The target was a MobA-like NTP transferase domain-containing protein, possibly represented here by a single domain. Its binding site was a patch made mostly of helices and loops, with hydrophobic and charged side chains lying close together.

Target sequence: MDIIPILLLAAGQSRRMGGADKLMQEIDGMPLLRRTALRAIPVAPVIAALPPAPHPRHGALVGLTLDIVEVPDAAEGMNASLRRAVAALPPEAPAAMILLADLPDLTESDLNTVRRAVDFSQKNLIWRGATEDGQPGHPVVFHRCLFPQLLALRGDQGAQPLVRDHADRVALVPLPGQHARTDLDTPEAWADWRARQQ

The starting binder was a nanobody of 121 residues, numbered here sequentially rather than by an antibody scheme: EVQLVESGGGLVQPGGSLTLSCAASGSTLRGFDVAWYRQAPGKKRELVAGIFYEAPDFYMDSVKGRFTISRDNAKNSVYLQMNSLRAEDTAVYYCTALDVAAGLRLGNLYWGQGTLVTVSS

All structures and effects described below were predicted by models, and none was checked by experiment. Each mutant was made from the best design so far, the incumbent, and compared with it.

The first mutant was F52Y/N108D. The binder's F52, in CDR2, lay against target R144 and C145, while N108, in CDR3, had no lasting partner. The pair was predicted to underperform the incumbent by a wide margin and was discarded. No reliable binding mode emerged, and the loss could not be assigned to either the added hydroxyl or the added charge.

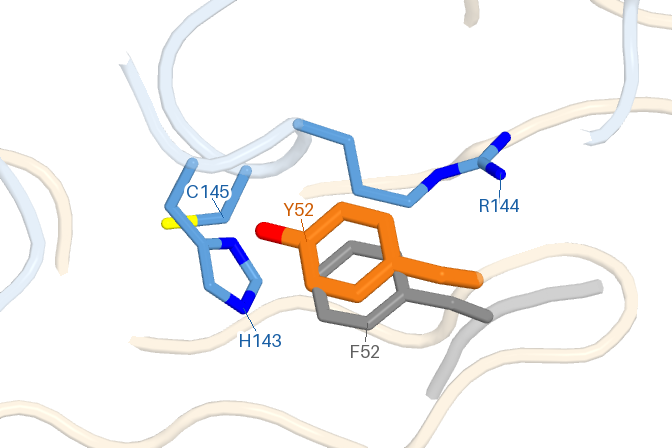
F52Y near target H143, R144 and C145, with the old side chain gray, the new one orange and target residues blue. In every panel, a dashed line is a polar contact in that particular model; the text goes by what most predictions agree on, which may be fewer bonds.

A101G removed a methyl group from a CDR3 residue that had no steady contact with the target. This variant was dropped, with much worse predicted binding. It could not be placed with confidence, and although lost contacts did not explain that, glycine may have made the loop too flexible.

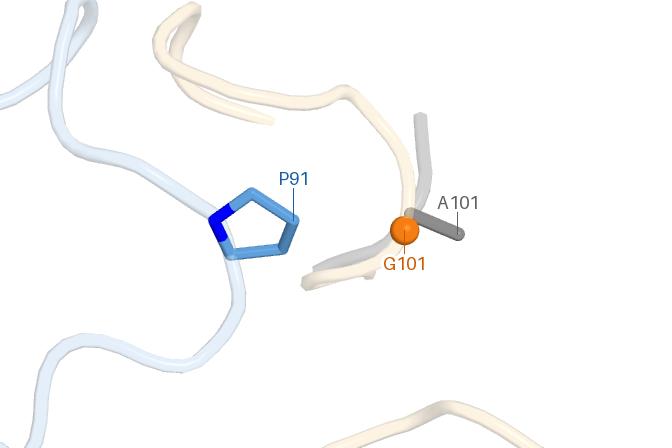
A101G laid onto the incumbent's pose, near target P91.

F58D replaced a CDR2 ring that rested on target L125 and C145. It greatly weakened the modelled interaction and was rejected. No dependable pose remained, plausibly because a short, charged side chain made a poor cover for those nonpolar residues.

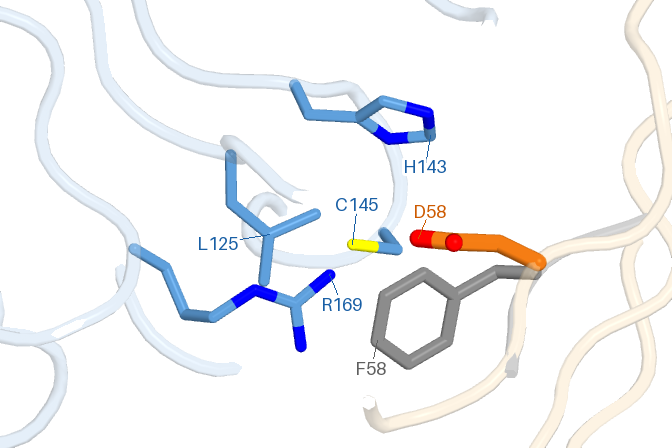
F58D laid onto the incumbent's pose, with target L125, H143, C145 and R169.

E54D shortened a CDR2 side chain that only grazed target E92. With this mutation, predicted affinity fell, so E54 stayed. The binding mode became uncertain, which so slight an original contact did not explain.

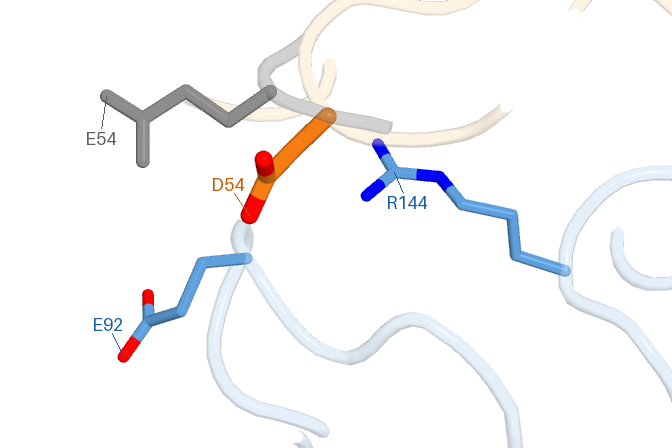
E54D beside target E92 and R144.

L104F changed a CDR3 leucine nestled among target V86, A87, L89 and F147. Adding it was expected to make binding much tighter, and the mutant became the incumbent. F104 kept V86, L89 and F147 as partners and exchanged A87 for P91. The larger, flat ring probably filled this hydrophobic hollow better, and proline is often a good packing partner for an aromatic face.

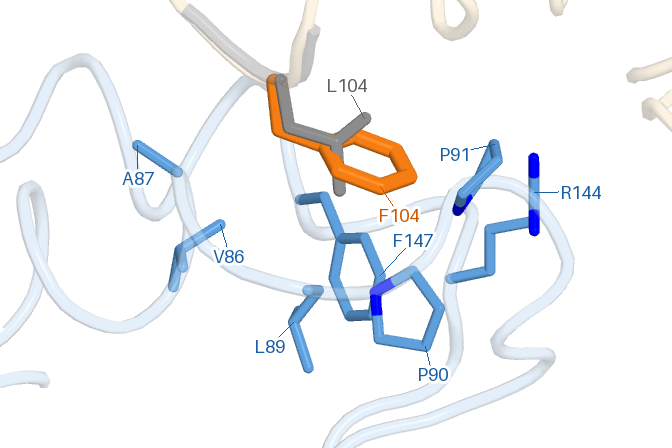
L104F among target V86, A87, L89, P91 and F147.

R105M removed the charge from a CDR3 residue that brushed target A87 and L151. Computed affinity was roughly conserved, and the mutation was not adopted. Methionine touched the same residues just as lightly, suggesting that neither side chain contributed much.

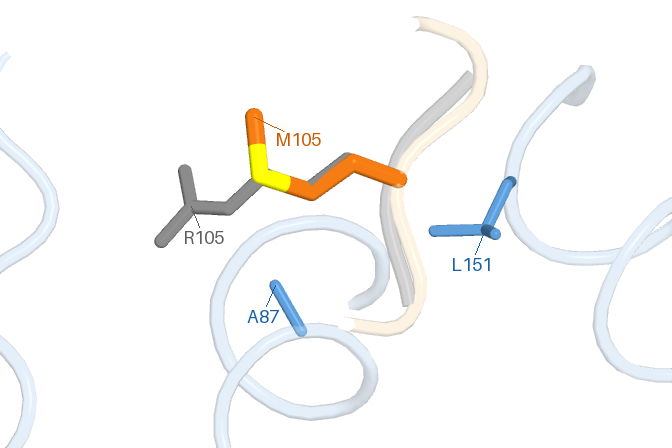
R105M near target A87 and L151.

F104Y added a hydroxyl to the binder ring seated against target V86, L89, P91 and F147. In the predictions it stood far below the incumbent. Yet Y104 kept those partners and formed hydrogen bonds with the target's P91 backbone and R144, while the backbone of binder Y53 also bonded to R144. The contacts alone did not explain the loss, though taking the hydroxyl out of water may have cost more than the new bonds repaid.

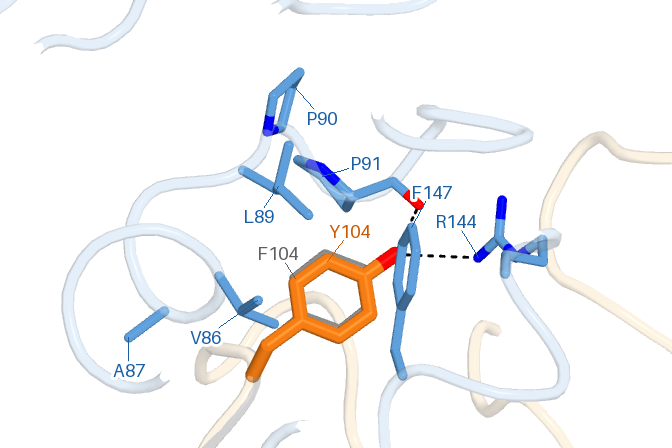
F104Y with target V86, L89, P91, R144 and F147.

F104E put a carboxylate in place of the same ring and its nonpolar contacts. The variant was predicted to bind far worse and was dropped. It found no convincing pose, consistent with the high cost of burying a charge among hydrophobic groups.

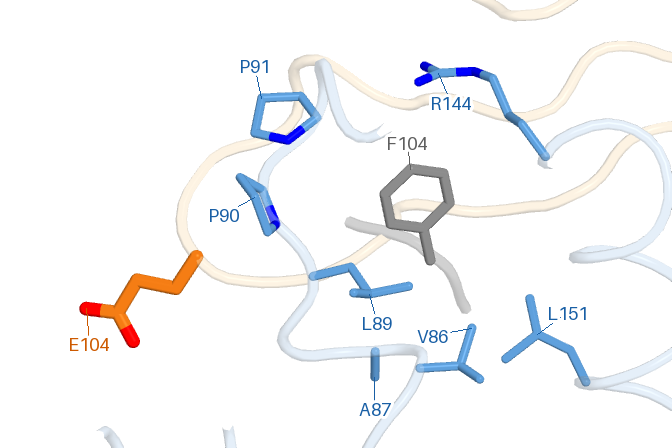
F104E laid onto the incumbent's pose, near target V86, L89, P91 and R144.

F104V exchanged the ring in that hollow for a small, branched hydrocarbon. This sharply weakened the predicted interaction, so F104 remained. The complex was poorly defined, and valine was probably too short to reach the surfaces that phenylalanine had covered.

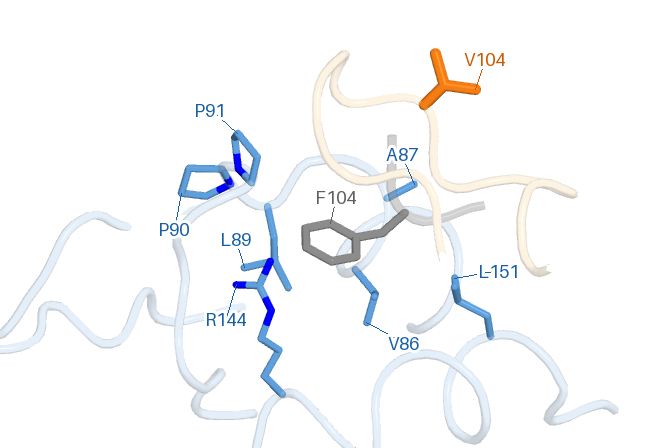
F104V laid onto the incumbent's pose, near target V86, A87, L89 and P91.

D33Q/F104W altered both that ring and the binder's D33, a CDR1 residue that lay against target R144 and formed a salt bridge with it. When the binder carried both mutations, its computed affinity fell steeply, and neither was kept. No trustworthy pose was found. Losing the salt bridge, crowding the hollow with tryptophan, or both could have been responsible.

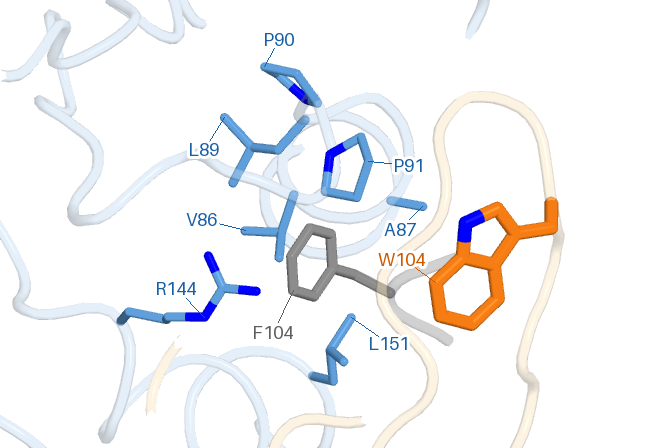
F104W laid onto the incumbent's pose, near target V86, L89, P91 and R144.

F58E revisited the CDR2 ring covering target L125 and C145. Adding it was predicted to make binding much weaker, and it was set aside. As with aspartate, the pose was unresolved. Extra length did not rescue an acid here, which pointed to the charge or the missing ring as the problem.

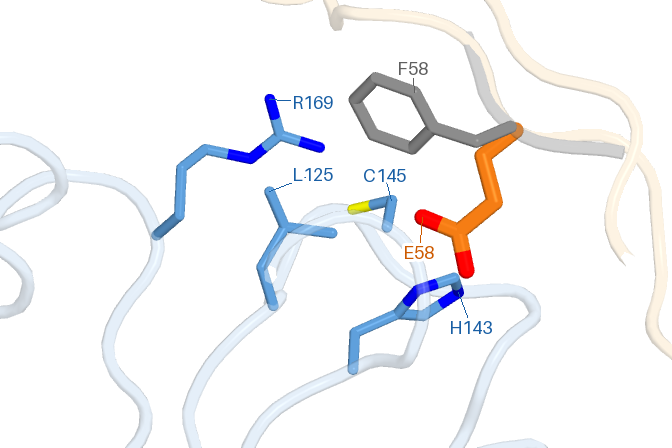
F58E laid onto the incumbent's pose, with target L125, H143, C145 and R169.

V100F enlarged a CDR3 residue that had leaned on target P91 in the starting design. Modelled affinity was badly compromised, and valine stayed. The binder could no longer be placed reliably, perhaps because there was no room for a ring so close to this target loop.

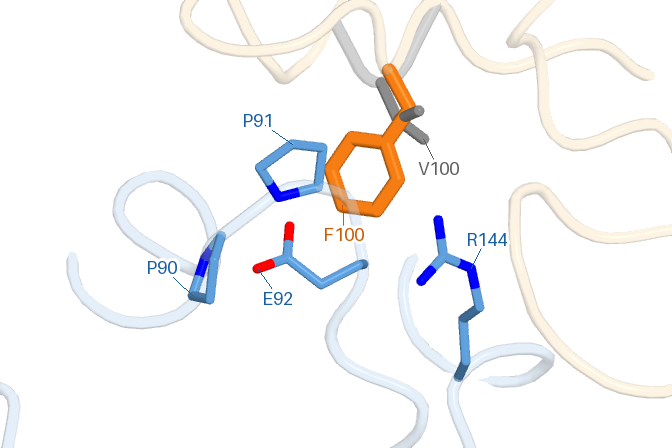
V100F laid onto the incumbent's pose, beside target P90, P91, E92 and R144.

F104M substituted a flexible hydrophobic chain for the ring touching target V86, L89, P91 and F147. It was predicted to fall well short of the incumbent. No clear binding mode survived, suggesting that the hollow depended on shape and rigidity as well as hydrophobicity.

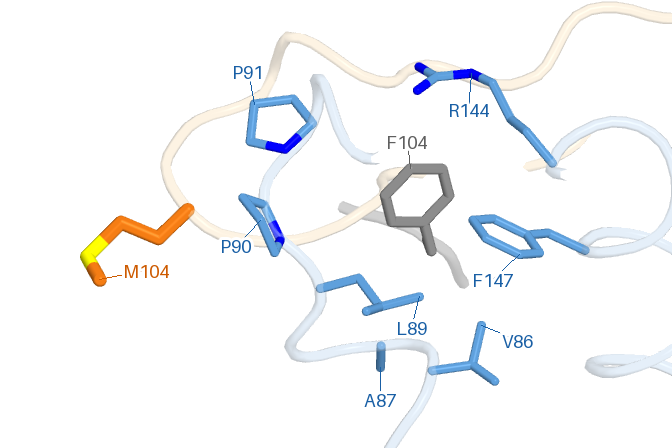
F104M laid onto the incumbent's pose, among target V86, L89, P91 and F147.

A55L/R105S changed two lightly engaged binder residues: A55, in CDR2, skimmed target R144, and R105 skimmed target A87 and L151. This variant was a keeper, predicted to bind better, and became the incumbent with L104F retained. L55 now packed against target P94, F120 and R144, while S105 only grazed L151. Binder F52 lost its contact with R144, and Y53 its packing on P91 and E92. Leucine's reach onto a further hydrophobic patch was the likeliest benefit, but neither mutation was tried alone.

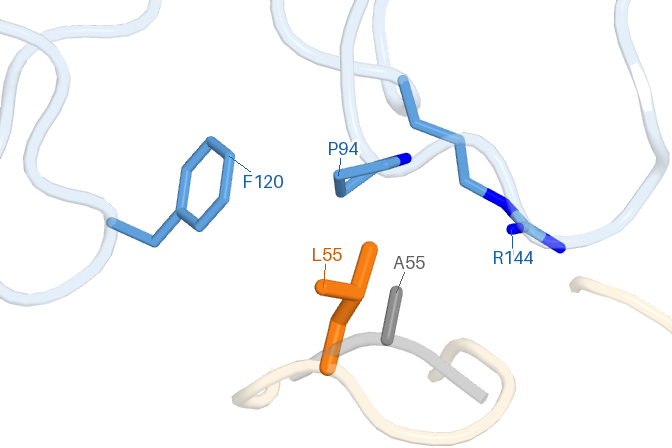
A55L with target P94, F120 and R144.

F52L trimmed the CDR2 ring that by then rested on target H143 and C145. It strengthened the predicted interaction and was carried into the new incumbent. L52 touched only C145. Elsewhere, binder D33 gained packing on target R144, framework Y37 met target Q149, framework L47 moved from target C145 to H166, and binder F58 lost target L125. The smaller side chain may have let the whole nanobody settle more favorably.

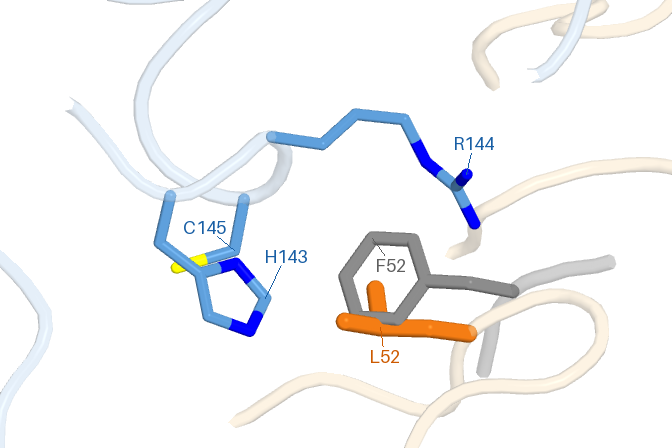
F52L near target H143, R144 and C145.

T28S/G107E changed a CDR1 and a CDR3 residue, neither in regular contact with the target. With both in place, predicted affinity held about steady, and the incumbent stood. The new residues also stayed out of contact, and a salt bridge that appeared between binder D61 and target K123 brought no evident gain.

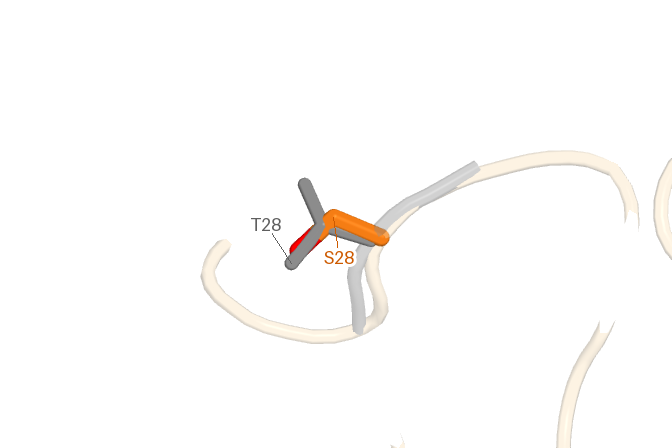
T28S, with no target residue close enough to draw.

Y53F/L55M altered two CDR2 residues. Y53 again lay on target E92, with its backbone hydrogen-bonded to R144, and L55 covered target P94, F120 and R144. Introduced together, the mutations left computed affinity about the same and were not adopted. F53 preserved the tyrosine's interactions and M55 added target H143 to the leucine's partners, while binder D33 and P56 lost their packing on R144 and F120, respectively. The hydroxyl seemed dispensable and methionine a fair substitute, although opposing effects could have cancelled.

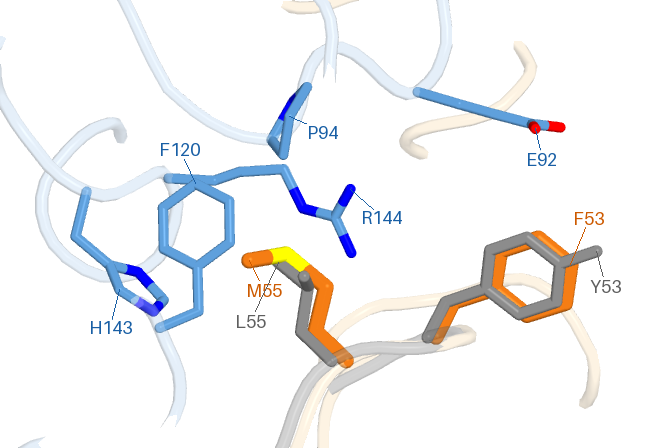
Y53F and L55M with target E92, P94, F120, H143 and R144.

The best design overall carried F52L/A55L/L104F/R105S. It had a confidently modelled interface and was predicted to bind far better than the starting nanobody.

Final sequence: EVQLVESGGGLVQPGGSLTLSCAASGSTLRGFDVAWYRQAPGKKRELVAGILYELPDFYMDSVKGRFTISRDNAKNSVYLQMNSLRAEDTAVYYCTALDVAAGFSLGNLYWGQGTLVTVSS

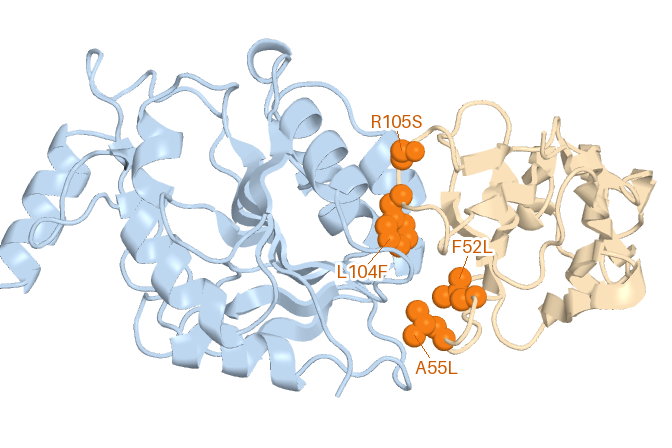
The final complex, with the target pale blue, the binder pale orange and the side chains that differ from the start as orange spheres.

Above all, the predictions favored phenylalanine at binder position 104, in the hollow lined by target V86, L89, P91 and F147. Smaller, more flexible, hydroxylated and charged alternatives all did much worse. In CDR2 they favored nonpolar cover for target C145, from leucine at 52 and phenylalanine at 58. A sizeable hydrophobic residue at 55, reaching target P94 and F120, also appeared useful, although it arrived together with S105.

Around this core, the favored design kept salt bridges from binder D33, K44 and D61 to target R144, D165 and R169, respectively, and laid CDR3 leucines against target P148 and L151. Binder positions 28, 105 and 107 looked tolerant of the changes tried. The predictions argued against acids at 58, a bulky ring at 100, glycine at 101 and aspartate at 54, and they favored a close nonpolar fit at 104 over extra hydrogen bonds.